Student: The target is the permease prefix domain 1-containing protein from Oscillibacter valericigenes: MTRGEYIREVSASLKRLTKREREAIRRELDGHMEDHMESLRELGYDEELAEERTIAAMGDPEEVGRELNKQYPFR

The starting nanobody, numbered sequentially along its chain, is: QVQLVESGGGLVQVGGSLRLSCVVSGSDFSRSTVGWYRQAPGKRREMVADITSDGDAAYAGSVKGRFTISRDNAKKTSYLQMNNVKPEDTGVYYCRLFSPFSYWGQGTQVTVSS

The predicted pose of the binder on its target:
């Protein structure tokens, strides 16, 4: 699984958000994961291993999506 | 509300040891990665170690063999054991809870005296 695929899976579960809100969340997740990957690369991880460890640390994309949905009111 | 509180910082002599603690509340700690970062005066904050939810640890080369990161999921606490400390280890140490978004503690000062 790539970072892009992970973010798309999380985004697909954001049923209670508008398109604008989903795009904002995608940008936040992308920046958050890149920041973590940068730290891991500074520790000596190559690009592939840094991505794998970052995705593992993010958790199940379906669970992440459910948690993010809770932050938005019903509409 | 997720909160992280670091403790255990202080003055330590070169070659000495210090154990830092990070107590986490308001989250499912057992499923999160915990990182320890430090920031020396005038420098960027840098990761020194992290530990996955199942206990897999990684370290910066500058601290490998001297520092040990650990976690106690029952106490929702991460520890950073600092051994054989050096002057360059001086700085503010932060814990970070990495999950969908990052949560940071306020930091604890470590000062290594020669």
């Amino acid at each position: 699984m790539t970072r892009g695929e992970y973010i798309r899976e999380v985004s697909a579960s954001l049923k209670r958000l508008t398109k604008r809100e989903r795009e904002a969340i995608r940008r936040e997740l992308d920046g958050h994961m890149e920041d973590h990957m940068e730290s891991l690369r500074e520790l000596g991880y190559d690009e592939e291993l840094a991505e794998e460890r970052t995705i593992a640390a993010m958790g199940d994309p379906e669970e992440v999506g459910r948690e993010l949905n809770k932050q938005y009111p019903f509409r | 509300q997720v909160q992280l509180v670091e403790s255990g910082g202080g003055l330590v002599q070169v070659g000495g040891s210090l154990r830092l603690s990070c107590v986490v509340s308001g989250s499912d700690f057992s499923r999160s990665t915990v990182g320890w970062y430090r920031q020396a005066p005038g420098k960027r904050r840098e990761m020194v170690a992290d530990i996955t939810s199942d206990g897999d640890a990684a370290y910066a080369g500058s601290v490998k063999g001297r520092f040990t990161i650990s976690r106690d999921n029952a106490k929702k606490t991460s520890y950073l054991q600092m051994n054989n400390v050096k002057p360059e280890d001086t700085g503010v140490y932060y814990c970070r809870l990495f999950s969908p978004f990052s949560y940071w503690g306020q930091g604890t000062q470590v000062t290594v005296s020669s």

Tutor: All the structures and outcomes here are computed predictions about the interface, not measurements.

Student: The first round is D50S, in the binder's CDR2, where D50 forms a salt bridge with target R53. Is it harmful or helpful?

Tutor: Harmful, the prediction suggests. No reliable pose emerges, but neutral serine cannot keep the salt bridge, which probably explains the loss.

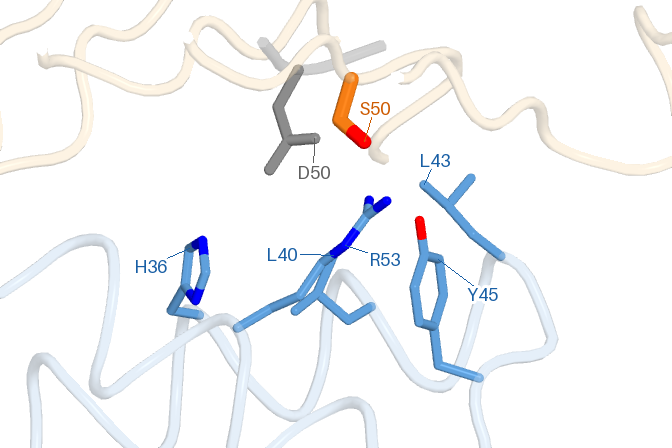
D50S near target H36, L40, L43, Y45 and R53, with the old side chain gray, the new one orange and target residues blue. Only one of the repeated predictions is pictured each time, with dashes for its possible hydrogen bonds; the discussion ignores those that don't recur across predictions.

Student: D28, in CDR1, has no steady contact with the target. Is the D28Y variant predicted to be the better binder?

Tutor: No, it is predicted to be comparable. The tyrosine only grazes target E67, seemingly too little to matter.

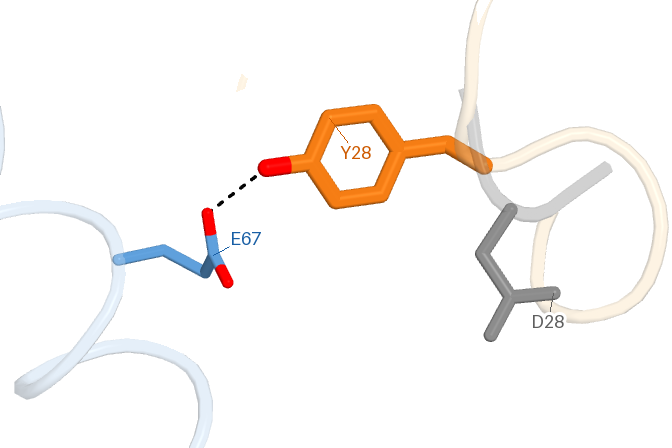
D28Y beside target E67.

Student: F98, in CDR3, rests against target H32, H36, A57 and M58. What does F98N do to affinity?

Tutor: It lowers predicted affinity sharply. The pose is uncertain, but a small, polar asparagine is unlikely to replace the ring's broad packing.

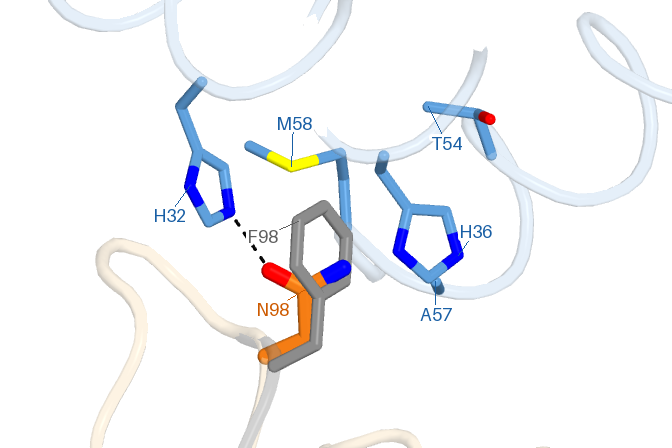
F98N among target H32, H36, T54, A57 and M58.

Student: Binder F101 lies against target E28, L29 and L68. Would you expect F101Y to destabilise the complex?

Tutor: No, stability likely stays the same. Of those contacts, tyrosine keeps only L68, while binder F98 gains target T54. Either ring seems acceptable.

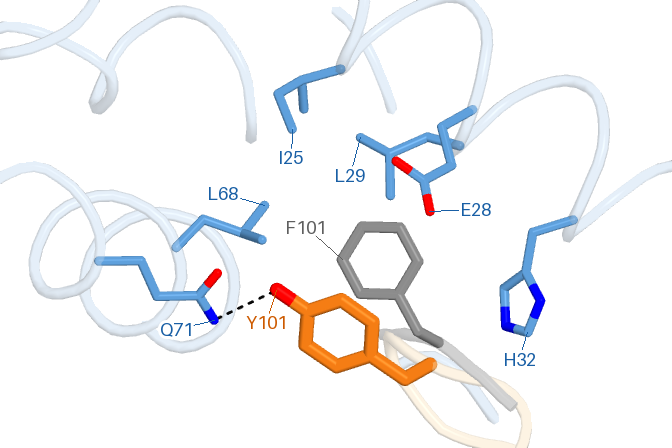
F101Y near target E28, L29, L68 and Q71.

Student: S102, in CDR3, just brushes target H32. Does S102K hurt or help?

Tutor: It is predicted to hurt. There is no dependable pose to show why, though lysine's length or charge may fit poorly.

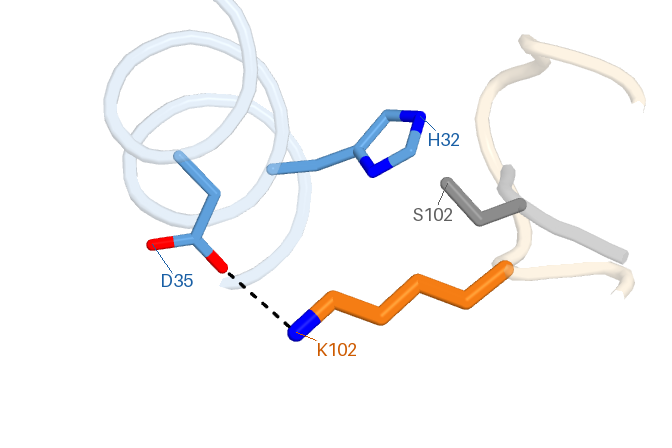
S102K near target H32 and D35.

Student: Binder S99 makes a backbone hydrogen bond to target H32. Is S99D predicted to bind better?

Tutor: No, it is predicted to be worse, and its placement is unclear. A larger, charged side chain may be hard to accommodate in this part of CDR3.

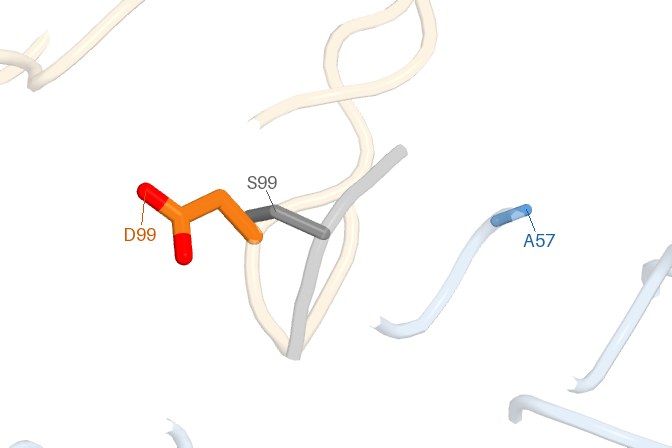
S99D beside target A57.

Student: D56, in CDR2, holds target R53 through a salt bridge and a backbone hydrogen bond. How does D56E affect affinity?

Tutor: Predicted affinity falls, with no trustworthy pose. Since the charge is unchanged, the site may need aspartate's shorter reach.

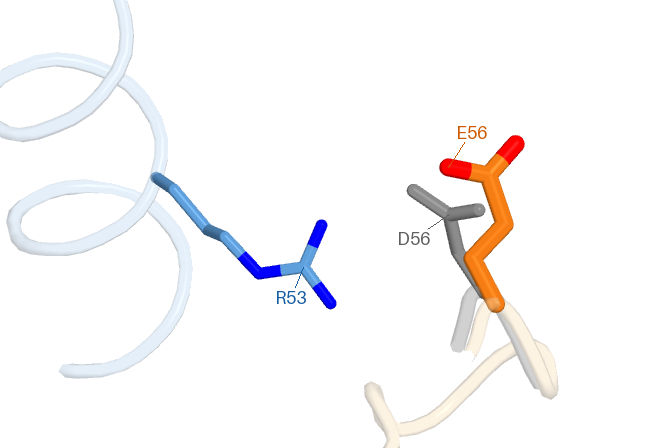
D56E beside target R53.

Student: R31, in CDR1, forms a salt bridge with target E63. Would you expect R31K to weaken the complex?

Tutor: No, it is likely about as stable. Lysine makes the same bridge, so either positive side chain appears to serve.

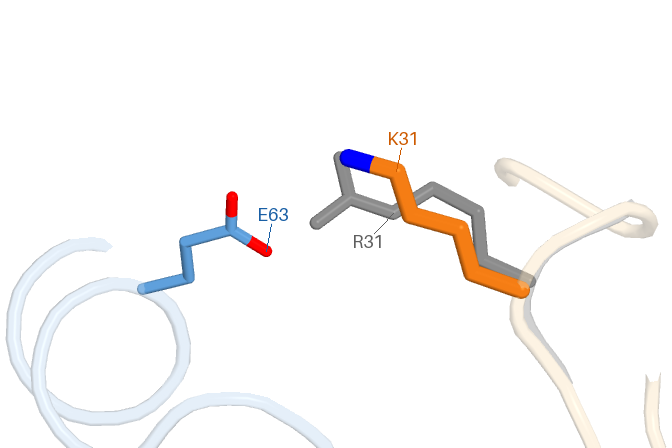
R31K beside target E63.

Student: F98K replaces the ring that meets target H32, H36, A57 and M58. Is that harmful or helpful?

Tutor: Very harmful, by the prediction, and no convincing pose appears. Lysine lacks a flat face for packing, and partly burying its charge is probably costly.

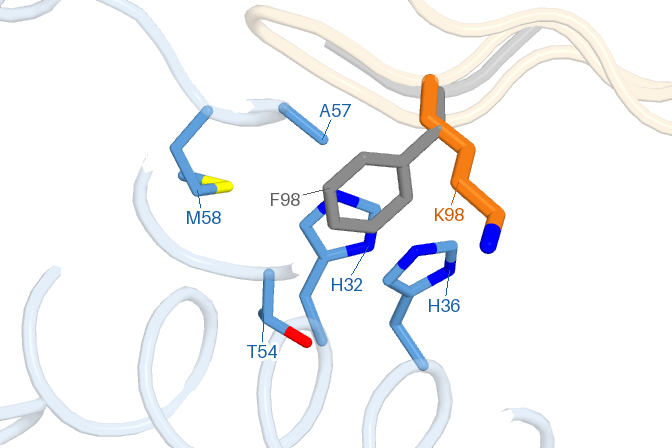
F98K laid onto the parent's pose, with target H32, H36, T54, A57 and M58.

Student: S102A changes the serine that skims target H32. Is this variant predicted to be the better binder?

Tutor: No, it is predicted to be about equal. Alanine keeps that faint contact, and binder F98 picks up target T54. The serine hydroxyl seems dispensable.

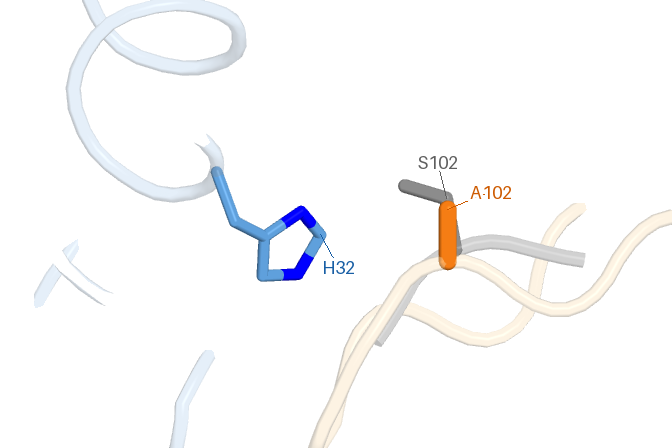
S102A beside target H32.

Student: And what does S102Y, at that same light contact with target H32, do to affinity?

Tutor: It lowers the expected affinity, leaving the pose unresolved. With alanine tolerated and both lysine and tyrosine disfavored, size is the likely limit.

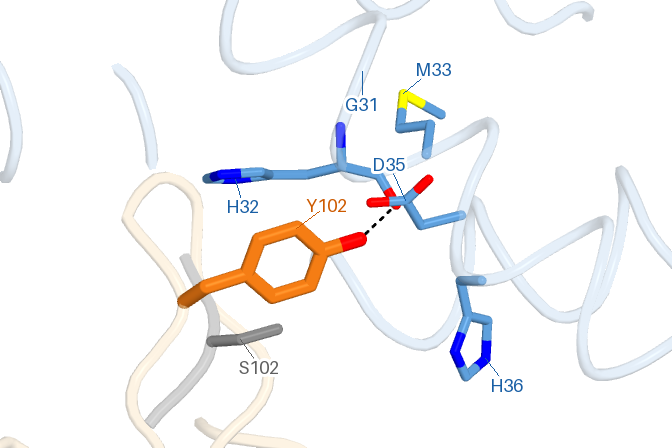
S102Y near target G31, H32, M33, D35 and H36.

Student: F98Y adds a hydroxyl to the ring lying on target H32, H36, A57 and M58. Would you expect it to destabilise the complex?

Tutor: No, the complex is likely stabilised, and this variant replaces the starting design as the parent. Y98 packs against target H36 and A57 and makes a backbone hydrogen bond to H32. Tyrosine plausibly preserves aromatic packing while suiting a partly polar patch.

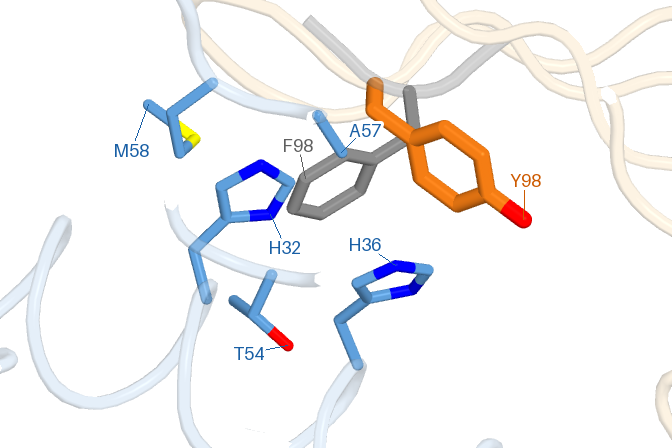
F98Y among target H32, H36, T54, A57 and M58.

Student: In this parent, binder S99 leans on target M58 and hydrogen-bonds to its backbone. Is S99G harmful or helpful?

Tutor: Helpful, according to the prediction, so it joins F98Y in the parent. G99 makes a backbone hydrogen bond to target H32, while binder Y98 loses its own but gains packing with target T54. Framework Y37 now meets and hydrogen-bonds to target S39. Binder T33 and A60 lose their packing with target A57 and L43, respectively. Glycine's small size and flexibility may let the loop settle better overall.

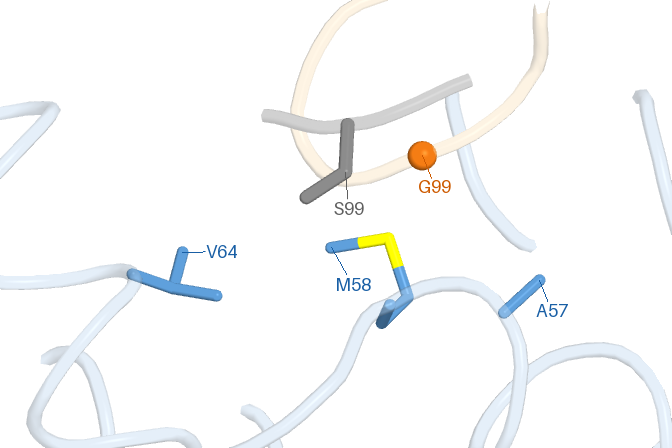
S99G near target A57, M58 and V64.

Student: Y59, in CDR2, hardly reaches target L43. Is Y59N predicted to bind better than the new parent?

Tutor: No, predicted binding is similar. Asparagine's contact with L43 is just as slight, suggesting that the ring adds little.

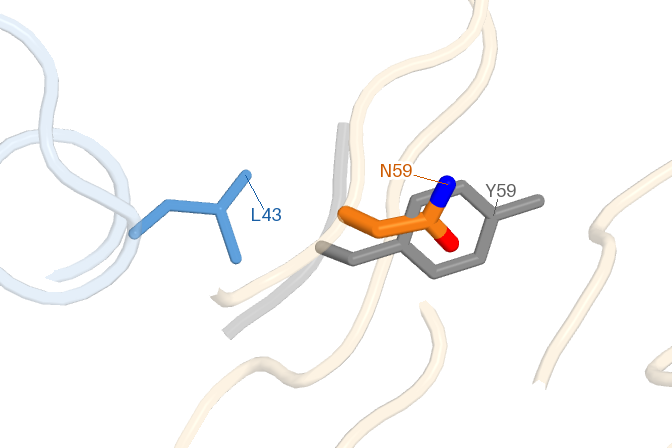
Y59N beside target L43.

Student: Binder Y98 now hydrogen-bonds to the backbone of target H32 and sits against H32, H36, T54, A57 and M58. What does Y98E do to affinity?

Tutor: Computed affinity drops steeply. Glutamate keeps only target H36, through packing and a hydrogen bond. Binder Y37 also loses its hold on target S39, and binder R96 its salt bridge with target D35. Together with asparagine and lysine, this points to a need for an aromatic ring.

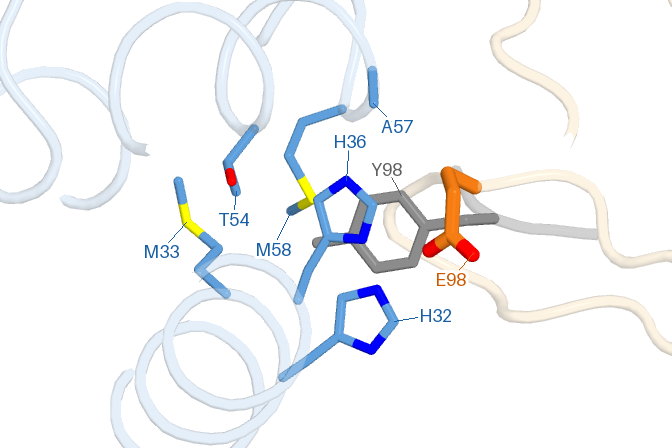
Y98E among target H32, H36, T54, A57 and M58.

Student: D50V replaces the aspartate paired with target R53. Would you expect a less stable complex?

Tutor: Yes, likely far less stable. Valine rests on target S39 and the binder shifts. Binder T33 engages target H36 and binder D54 pairs with target R53, but the binder loses R31's bridge to target E63, Y37's packing with target S39 and D56's backbone bond to R53. As with serine, the missing negative charge is the probable cause.

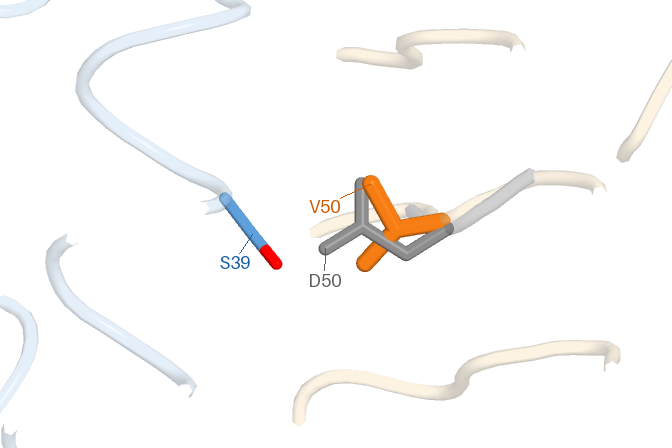
D50V beside target S39, with the parent laid onto the new pose.

Student: Y59F removes the hydroxyl from the tyrosine that grazes target L43. Does it hurt or help?

Tutor: Neither, as modelled. Phenylalanine grazes L43 too, again suggesting a peripheral position.

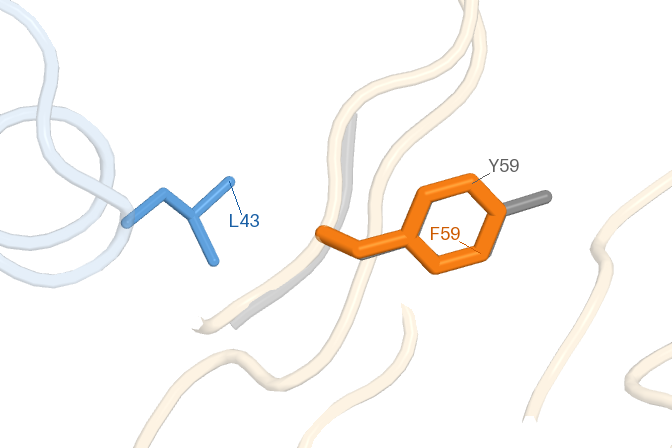
Y59F beside target L43.

Student: T33, in CDR1, has only glancing contact with target H36 and A57. Is the T33S variant predicted to be the better binder?

Tutor: Yes, it is predicted to be better, and the change is kept. Serine touches the same residues just as lightly, so its own contacts don't explain the gain. Binder D50 adds packing with target L40 and a backbone hydrogen bond to target R53, so losing the methyl group may allow a closer fit nearby.

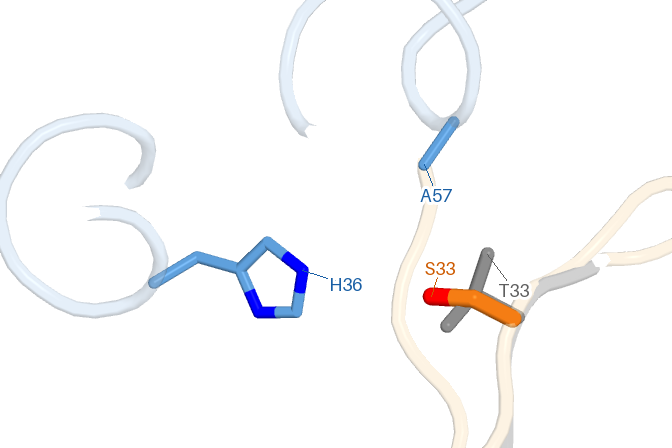
T33S near target H36 and A57.

Student: Which design comes out best overall?

Tutor: The one carrying T33S, F98Y and S99G, which has a confidently modelled interface and is predicted to bind far better than the start: QVQLVESGGGLVQVGGSLRLSCVVSGSDFSRSSVGWYRQAPGKRREMVADITSDGDAAYAGSVKGRFTISRDNAKKTSYLQMNNVKPEDTGVYYCRLYGPFSYWGQGTQVTVSS

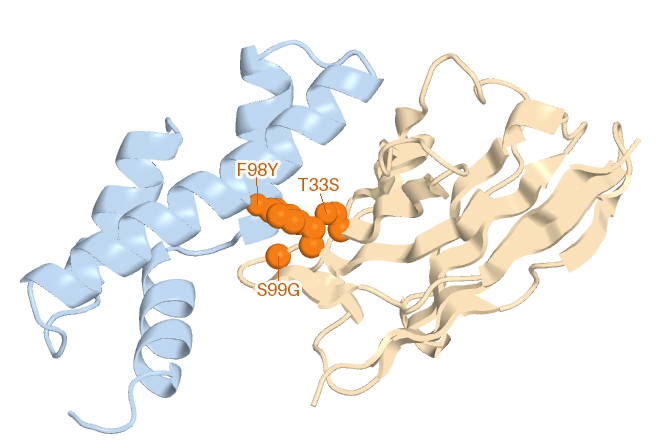
The final complex, with the target pale blue, the binder pale orange and the changes T33S, F98Y and S99G as orange spheres.

Student: So what does this target want from a binder?

Tutor: The predictions favor an aromatic ring at binder position 98, preferably tyrosine, against the target's helical patch of H32, H36, T54, A57 and M58. They also favor aspartates at binder positions 50 and 56, both paired with target R53. Small residues do best at three other binder positions: glycine at 99, serine at 33, and serine or alanine at 102.

Around that core, arginine or lysine at binder position 31 pairs with target E63, and phenylalanine or tyrosine at 101 covers target L68. Binder R96 bridges to target D35, binder Y37 and M47 meet target S39, and binder P100 lies on target M58 and V64, though no round changes those four. Binder positions 28 and 59 seem indifferent to the changes tried.

The predictions argue most strongly against losing the ring at 98 or the charge at 50. They also disfavor a longer acid at 56, aspartate at 99 and bulky side chains at 102.